The target was a type IV pilin-like G/H family protein from Acaryochloris.

Target sequence: MPDKSLRYPTALLSTVAAFLLLASCSTENPTGDNSSTSNTWQGTWELKDPARGETVTFVLGPDQKVYLIAPDPTTTEDKVFEIPLTKVSDKTDLPENIKPVSLFDAITSQANNQASRAREAGAKSALGSINRAQQAHRLEHPTFATSYEELELSRFNAESYDIQIVSGDENRAYATATSKRSDTKSFSGVVTVKDGITNAFICETESASKTPPPIDCEP

Starting minibinder: SKLFAILSLYYIAQRVKSKEIMEVFFELVENPKNLSDEEVTEKFKKYLPKEDISFILQQVDTLRKSQ

Predicted starting complex, target first:
């Protein structure tokens, strides 16, 4: 069954680096043999995503070799990827002031952040198109346009943004991309005229906001 | 990192639960330059919104640069 959306709700999470995963999967042998604990750790290990039940299987083999086992749904065979490890120290301390995070939490967070950046890029692209149309319009008219109809543009439909042409006079055009989400910035597109020359720019909020920059924003 | 990119792509491919997407994952790990961003996008857009594919493309770029 196709899952139409795997956009990552905030409950889904991801983390950094196999080295941390291998360390966090460690379980000491209660016999306490420090010099031979590498043999005690050899075997098949499972990293679980407790939020969704997905798992990643690792094999800790001899000679400091680690393998990722990935089931291949096109055959009955698994694919095996080697992850070479080199021991660099006997220290077990984590770096100071660094809290460990789940690998799945890190993956999900990075995926969500990148999706937010992609939505913002789309909004800026739409405002850029509006700004260019305003520059062309002003070459033929004494004022900037005040509507999509005057610019001969179709309204930009963005699921995540309300994109409006707000005002236009002889000196300044102002359009907004107002976020409909809690995790994206808002933007404004501005075109000005000075000495017969138009200048176009885009302003953005400092962080996620549903209030676009004002008409007098600077880039 | 290369390892983070592989794990991220594998995790997403597992969640998509598509034989086709798992095949794409294996190809990307072995030969990441064999698929363009457009080809990767065409495969994933059947299952994910465009905005969610941006992270996938970022990880694929990491694999290409680590060759």
């Amino acid at each position: 069954m196709p899952d139409k959306s795997l956009r990552y709700p905030t409950a889904l999470l991801s983390t950094v680096a196999a080295f941390l995963l291998l360390a966090s999967c460690s379980t000491e042998n209660p016999t306490g043999d420090n010099s031979s604990t590498s043999n005690t750790w050899q075997g098949t290990w499972e990293l679980k995503d407790p939020a969704r039940g997905e798992t990643v299987t690792f094999v800790l083999g001899p000679d400091q070799k680690v393998y990722l086992i990935a089931p291949d749904p096109t055959t009955t065979e698994d694919k095996v990827f080697e992850i070479p490890l080199t021991k660099v120290s006997d220290k077990t301390d984590l770096p100071e002031n660094i809290k460990p995070v789940s690998l799945f939490d890190a993956i999900t967070s990075q995926a969500n952040n990148q999706a937010s950046r992609a939505r913002e890029a789309g909004a800026k692209s739409a405002l850029g198109s509006i700004n260019r149309a305003q520059q062309a319009h002003r070459l033929e008219h004494p004022t900037f346009a005040t509507s999509y109809e005057e610019l001969e543009l179709s309204r930009f439909n963005a699921e995540s943004y309300d994109i409006q042409i707000v005002s236009g006079d002889e000196n300044r055009a102002y359009a907004t991309a107002t976020s409909k989400r809690s995790d994206t910035k808002s933007f404004s597109g501005v075109v000005t005229v000075k000495d017969g020359i138009t200048n176009a720019f885009i302003c953005e909020t400092e962080s996620a906001s549903k209030t676009p920059p004002p008409i007098d924003c600077e880039p | 990192s290369k390892l983070f990119a592989i794990l991220s792509l594998y995790y997403i491919a597992q969640r998509v639960k598509s034989k086709e997407i798992m095949e794409v994952f294996f190809e990307l790990v072995e030969n990441p330059k064999n698929l363009s961003d457009e080809e990767v996008t065409e495969k994933f857009k059947k299952y994910l919104p465009k905005e969610d594919i941006s992270f996938i493309l970022q990880q694929v770029d990491t694999l290409r640069k680590s060759q």

Every structure and every judgment of binding here came from prediction, not measurement.

## Trial 1: Q58R

The starting design was the first template, the running best against which mutations were judged. Its Gln58, in helix 4, grazed target Gln114. Q58R left predicted stability about the same and was not kept. Arginine hydrogen-bonded to Gln114, but an exposed bond competes with water and may add little.

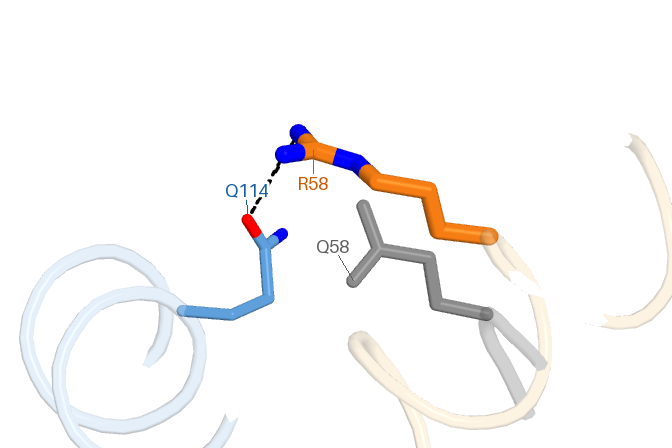
Q58R beside target Gln114, with the old side chain gray, the new one orange and the target blue. Only one of the repeated predictions is pictured each time, with dashes for its possible hydrogen bonds; the text follows the consensus of the predictions, so the two can differ.

## Trial 2: F4I

Binder Phe4, in helix 1, lay against target Leu103, Ala106, Ile107 and Gln110. F4I was predicted to destabilize the complex. Isoleucine only brushed Leu103, the binder shifted, and its Ser8 lost contact with Ile107. The smaller side chain probably could not span this largely nonpolar helix face.

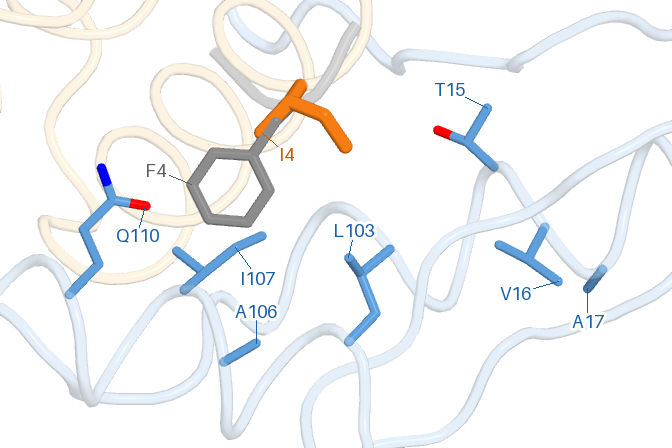
F4I with target Leu103, Ala106, Ile107 and Gln110.

## Trial 3: S8D/Q14Y

In binder helix 1, Ser8 touched target Ile107, and Gln14 hydrogen-bonded to the backbone of target Thr55. S8D/Q14Y was predicted to destabilize the complex severely, leaving no reliable binding arrangement. Placing a charge against isoleucine, disrupting the backbone bond, or both could have been responsible.

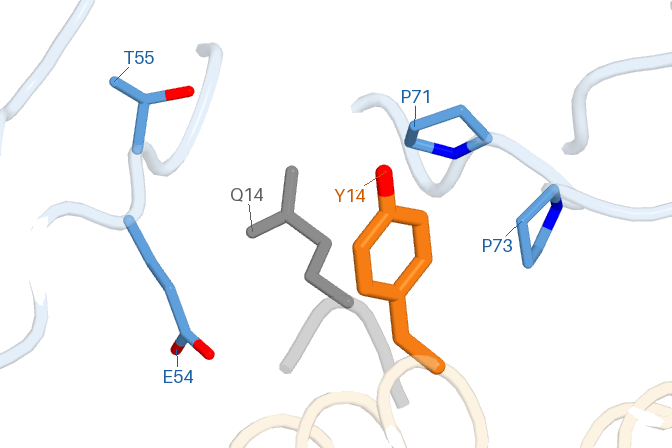
Q14Y with target Glu54, Thr55, Pro71 and Pro73.

## Trial 4: Y47K/F55R

Binder Tyr47, in helix 3, skimmed target Leu6, while Phe55, in helix 4, rested on target Ile107, Gln110, Ala111 and Gln114. Strong destabilization was predicted for Y47K/F55R. The binder's placement became uncertain. Charged arginine plausibly suited the ring's site poorly, although the mutations were not separated.

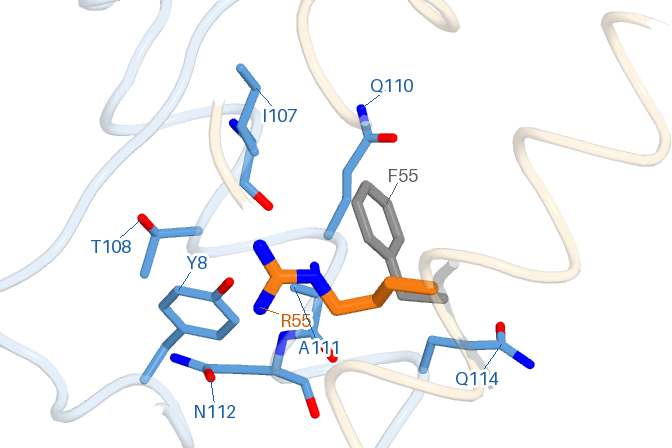
F55R overlaid on the template's pose, near target Ile107, Gln110, Ala111 and Gln114.

## Trial 5: E30K

E30K reversed a charge in binder helix 2, where Glu30 formed a salt bridge with target Lys79. Predicted stability hardly changed, and the template stayed. Lysine found no lasting partner, while binder Pro49 gained contact with target Lys4. The bridge appeared dispensable.

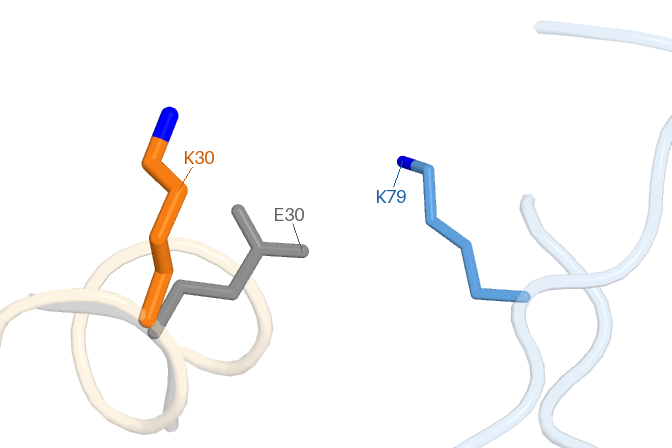
E30K with target Lys79.

## Trial 6: F4L

F4L replaced the binder ring covering target Leu103, Ala106, Ile107 and Gln110. It was predicted to destabilize the complex. Leucine reached only Ile107, and binder Lys19 lost contact with target Pro73. As with isoleucine, hydrophobicity seemed insufficient without a broad aromatic surface.

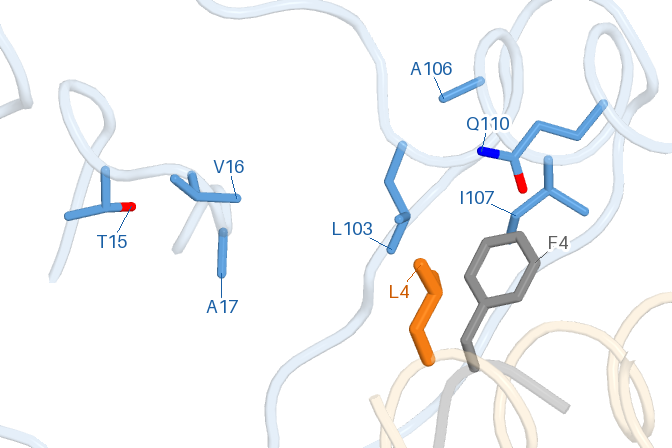
F4L with target Leu103, Ala106, Ile107 and Gln110.

## Trial 7: K17E

Binder Lys17, in the loop after helix 1, formed a salt bridge with target Glu54. K17E was essentially neutral in the prediction and was set aside. Glutamate made no persistent contact, while binder Ile12 picked up target Leu6, possibly offsetting the loss.

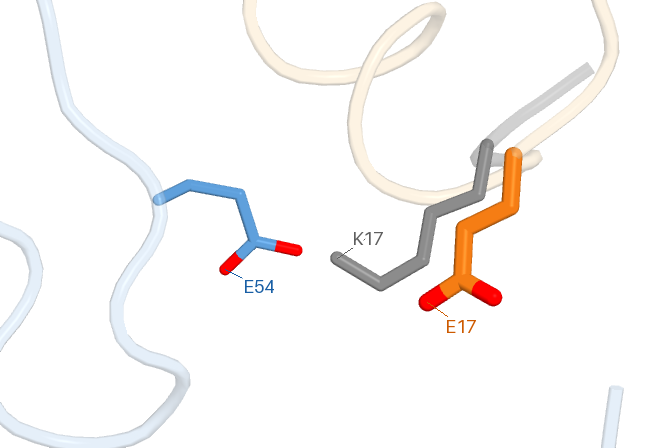
K17E with target Glu54.

## Trial 8: Y10M/F55W

Binder Tyr10, in helix 1, sat on target strand residues Val56 and Ala70, and binder Phe55 on target Ile107, Gln110, Ala111 and Gln114. Together, Y10M/F55W was predicted to destabilize the complex.

Both replacements kept those partners, with methionine adding target Leu68 and tryptophan a hydrogen bond to Gln110. However, binder Arg15 and Ser54 lost their packing against target Arg52 and Gln114, respectively. Local gains may have come at the expense of the wider fit.

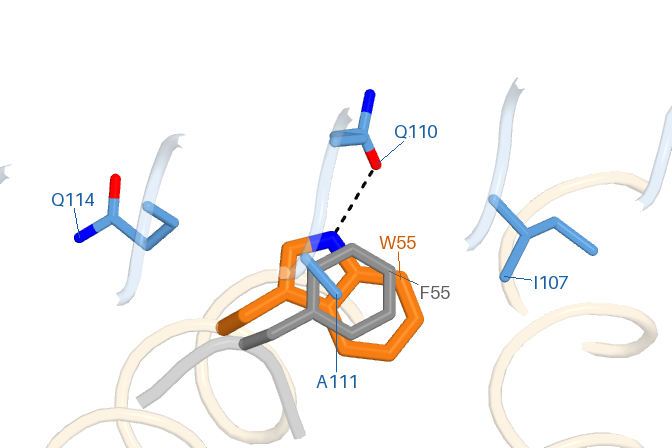
F55W with target Ile107, Gln110, Ala111 and Gln114.

## Trial 9: I12L/V29Y

Binder Ile12, in helix 1, just reached target Tyr8, and Val29, in helix 2, leaned on target Phe81. I12L/V29Y was predicted to stabilize the complex and became the template.

Leucine settled against target Leu6 and Ile107, while tyrosine stayed on Phe81. Leucine's different branching may have improved the nonpolar fit, and tyrosine offered ring-to-ring packing. Either or both could explain the gain.

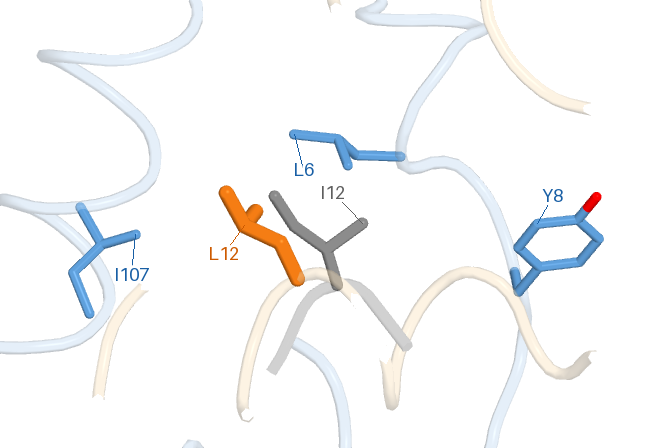
I12L with target Leu6, Tyr8 and Ile107.

## Trial 10: E23D/E51L

Binder Glu23, in helix 2, touched target Thr74, and Glu51, in helix 4, met target Ala115, Ala118 and Arg119. E23D/E51L greatly destabilized the predicted complex. No dependable arrangement emerged. Aspartate may have been too short, or leucine may have removed a useful negative charge near Arg119.

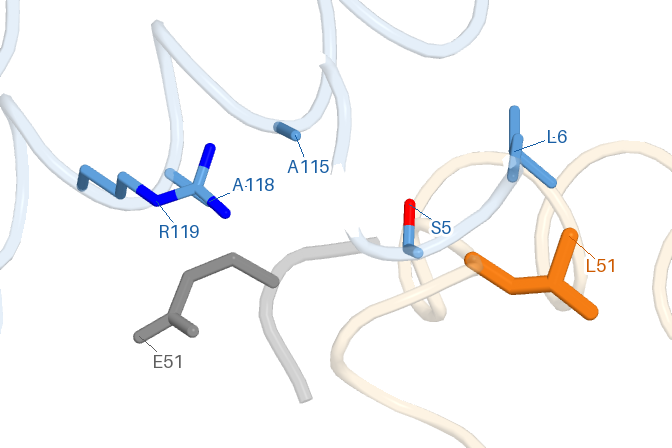
E51L overlaid on the template's pose, near target Ala115, Ala118 and Arg119.

## Trial 11: K17T

The binder's loop residue Lys17 still paired with target Glu54. K17T was predicted to destabilize the complex. Threonine held no consistent contact, yet K17E had broken the same bridge without apparent cost in the earlier template. The contacts did not explain the difference.

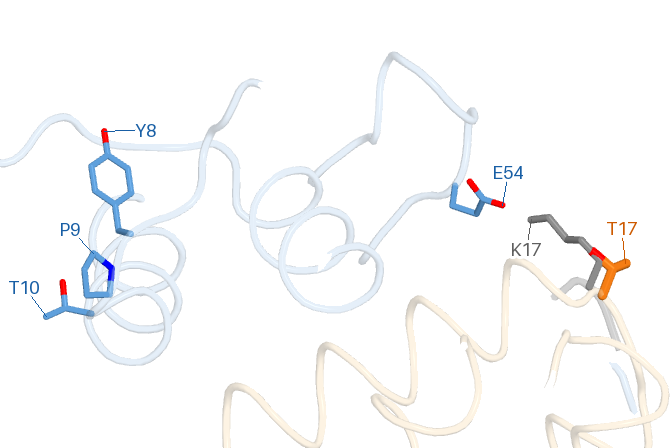
K17T with target Tyr8, Pro9, Thr10 and Glu54.

## Trial 12: I6F/R15F

In binder helix 1, Ile6 grazed target Leu68. Binder Arg15 touched target Leu6, Glu54 and the like-charged Arg52, and hydrogen-bonded to target Thr108. The prediction for I6F/R15F was a large destabilization.

Binder Phe6 packed against target Leu68 and Phe81, but binder Phe15 retained only Glu54. Losing arginine's polar contacts may have outweighed the added packing, though bulk at position 6 could also have hurt.

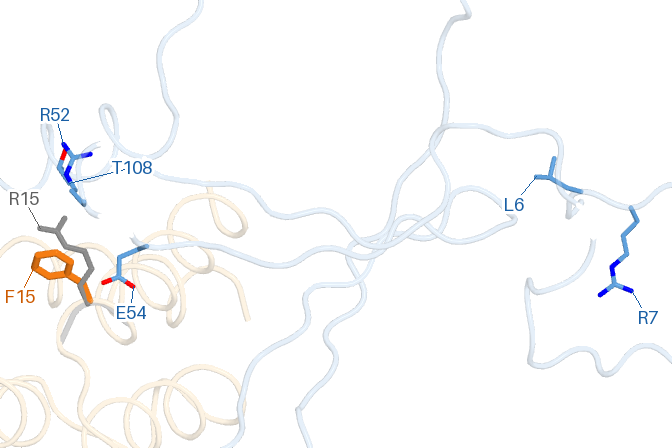
R15F with target Leu6, Arg52, Glu54 and Thr108.

## Trial 13: R15Q

R15Q changed binder Arg15 alone, amid target Leu6, Arg52, Glu54 and Thr108. It was predicted to destabilize the complex. Glutamine merely brushed target Tyr8, Arg52 and Glu54, and the Thr108 bond disappeared. Arginine's reach and hydrogen bonding apparently outweighed any repulsion from Arg52.

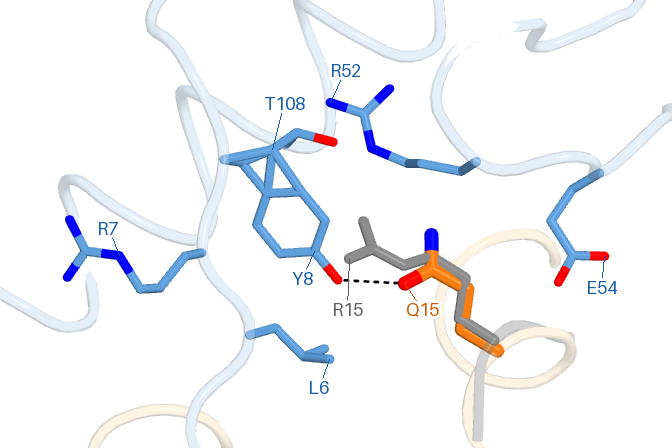
R15Q with target Tyr8, Arg52, Glu54 and Thr108.

## Trial 14: M22L

Binder Met22, in helix 2, rested on the target's loop residue Pro73. M22L made little difference to predicted stability, so methionine stayed. Leucine did not maintain the contact, suggesting that it contributed little.

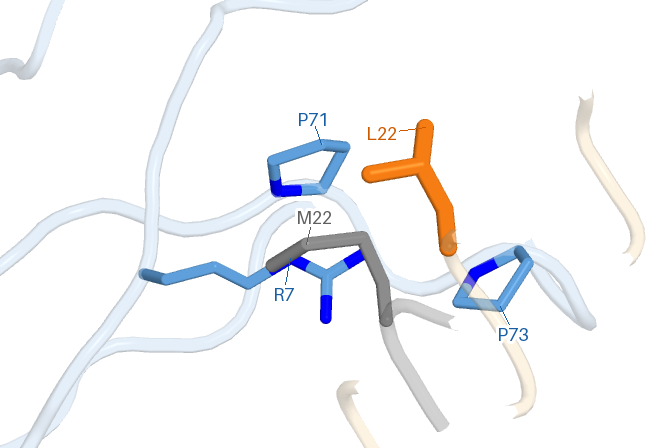
M22L with target Arg7, Pro71 and Pro73.

## Trial 15: F55I

In this template, binder Phe55 covered target Gln110, Ala111 and Gln114. F55I was predicted to destabilize the complex sharply. The binder could no longer be placed reliably. A flat ring probably fitted over the small Ala111 in a way that branched isoleucine could not.

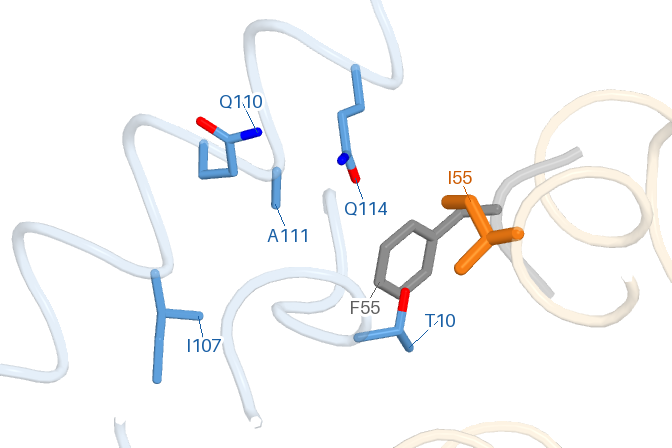
F55I with target Ile107, Gln110, Ala111 and Gln114.

## Trial 16: F4W/K19D

Binder Phe4 now touched target Leu103, Ile107 and Gln110, while Lys19, in helix 2, touched target Pro73 and Thr74. Predicted to stabilize the complex, F4W/K19D was carried forward.

Tryptophan kept the old partners, adding target Ala106 and a hydrogen bond to Gln110, whereas aspartate kept only Pro73. Binder Leu7 also gained target Leu103, and binder Glu30 regained its bridge to target Lys79. A benefit from the larger ring would fit the losses with smaller residues at position 4, but K19D may have contributed too.

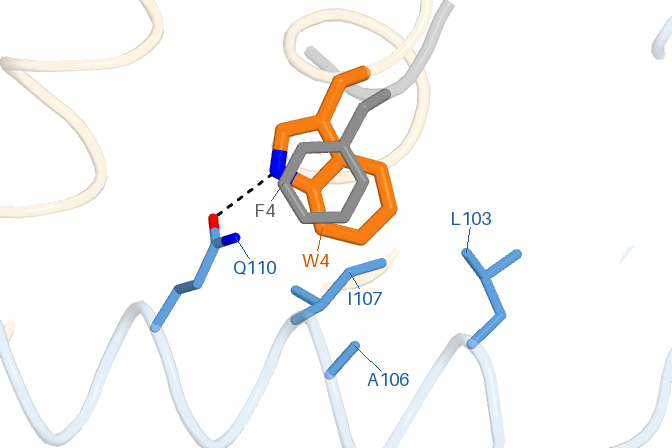
F4W with target Leu103, Ala106, Ile107 and Gln110.

## Trial 17: Y11R/D19K

Binder Tyr11, in helix 1, hydrogen-bonded to target Asp49 and lay against target Glu54, Phe104 and Ile107. Binder Asp19 touched target Pro73. Y11R/D19K was predicted to destabilize the complex heavily, with no trustworthy placement. Since earlier templates had tolerated lysine at position 19, the likelier cause was arginine's charge beside Phe104 and Ile107.

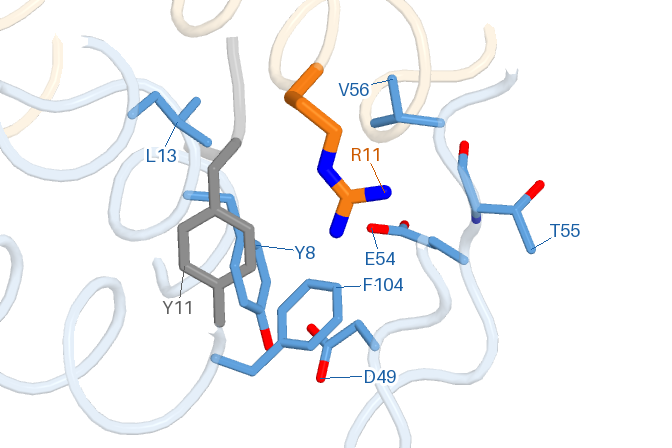
Y11R with target Asp49, Glu54, Val56 and Phe104.

## Trial 18: Y11V

Y11V removed the binder ring that touched target Glu54, Phe104 and Ile107, along with the hydroxyl bonded to target Asp49. The mutation was predicted to stabilize the complex and entered the template.

Valine kept just Phe104 and Ile107, and binder Arg15 replaced binder Lys17 as the salt-bridge partner of Glu54. A compact nonpolar residue may have preserved the useful packing while making room for that pairing.

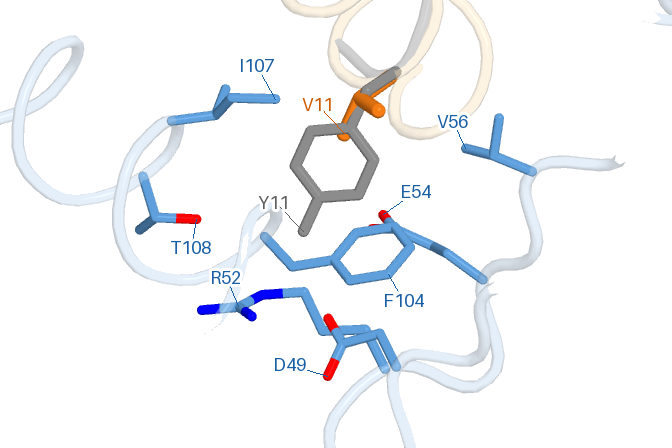
Y11V with target Asp49, Glu54, Phe104 and Ile107.

## The final design

The best design carried F4W/Y11V/I12L/K19D/V29Y. Its complex was confidently modelled and predicted to be far more stable than the starting one.

Final sequence: SKLWAILSLYVLAQRVKSDEIMEVFFELYENPKNLSDEEVTEKFKKYLPKEDISFILQQVDTLRKSQ

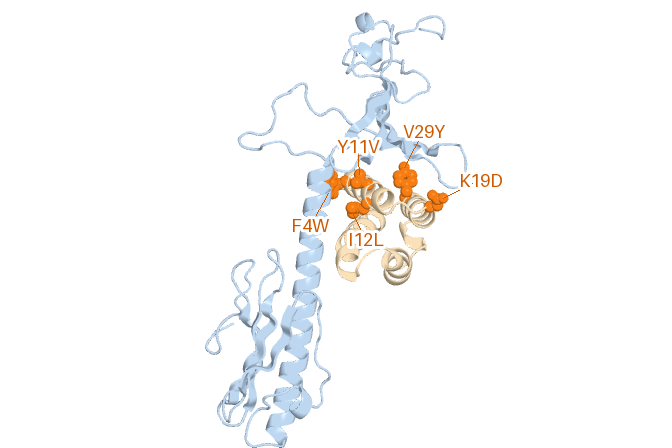
The final complex, with the target pale blue, the binder pale orange and the mutated side chains as orange spheres.

## What the predictions favored

The predictions favored nonpolar coverage of the target helix bearing Leu103 to Gln114. Binder position 4 called for a large aromatic residue, tryptophan in the best design, and position 55 for phenylalanine. Compact valine suited position 11, with Leu12 alongside it on target Ile107. Arginine was preferred at binder position 15, reaching target Glu54 and Thr108.

Other contacts belonged to the best design but were never tested singly. Binder Tyr10 covered target Val56, Leu68 and Ala70, and binder Phe25, Phe26 and Tyr29 gathered around target Phe81. Binder Gln14 bonded to the backbone of target Thr55, while binder Glu51 and Asp52 met target Arg119.

Binder positions 22, 30 and 58 tolerated the substitutions tried. The predictions argued against aliphatic residues at 4 or 55, replacing Arg15, and threonine at 17. Paired mutations also suggested avoiding charges at 8, 11 and 55, where the binder faced nonpolar target surface.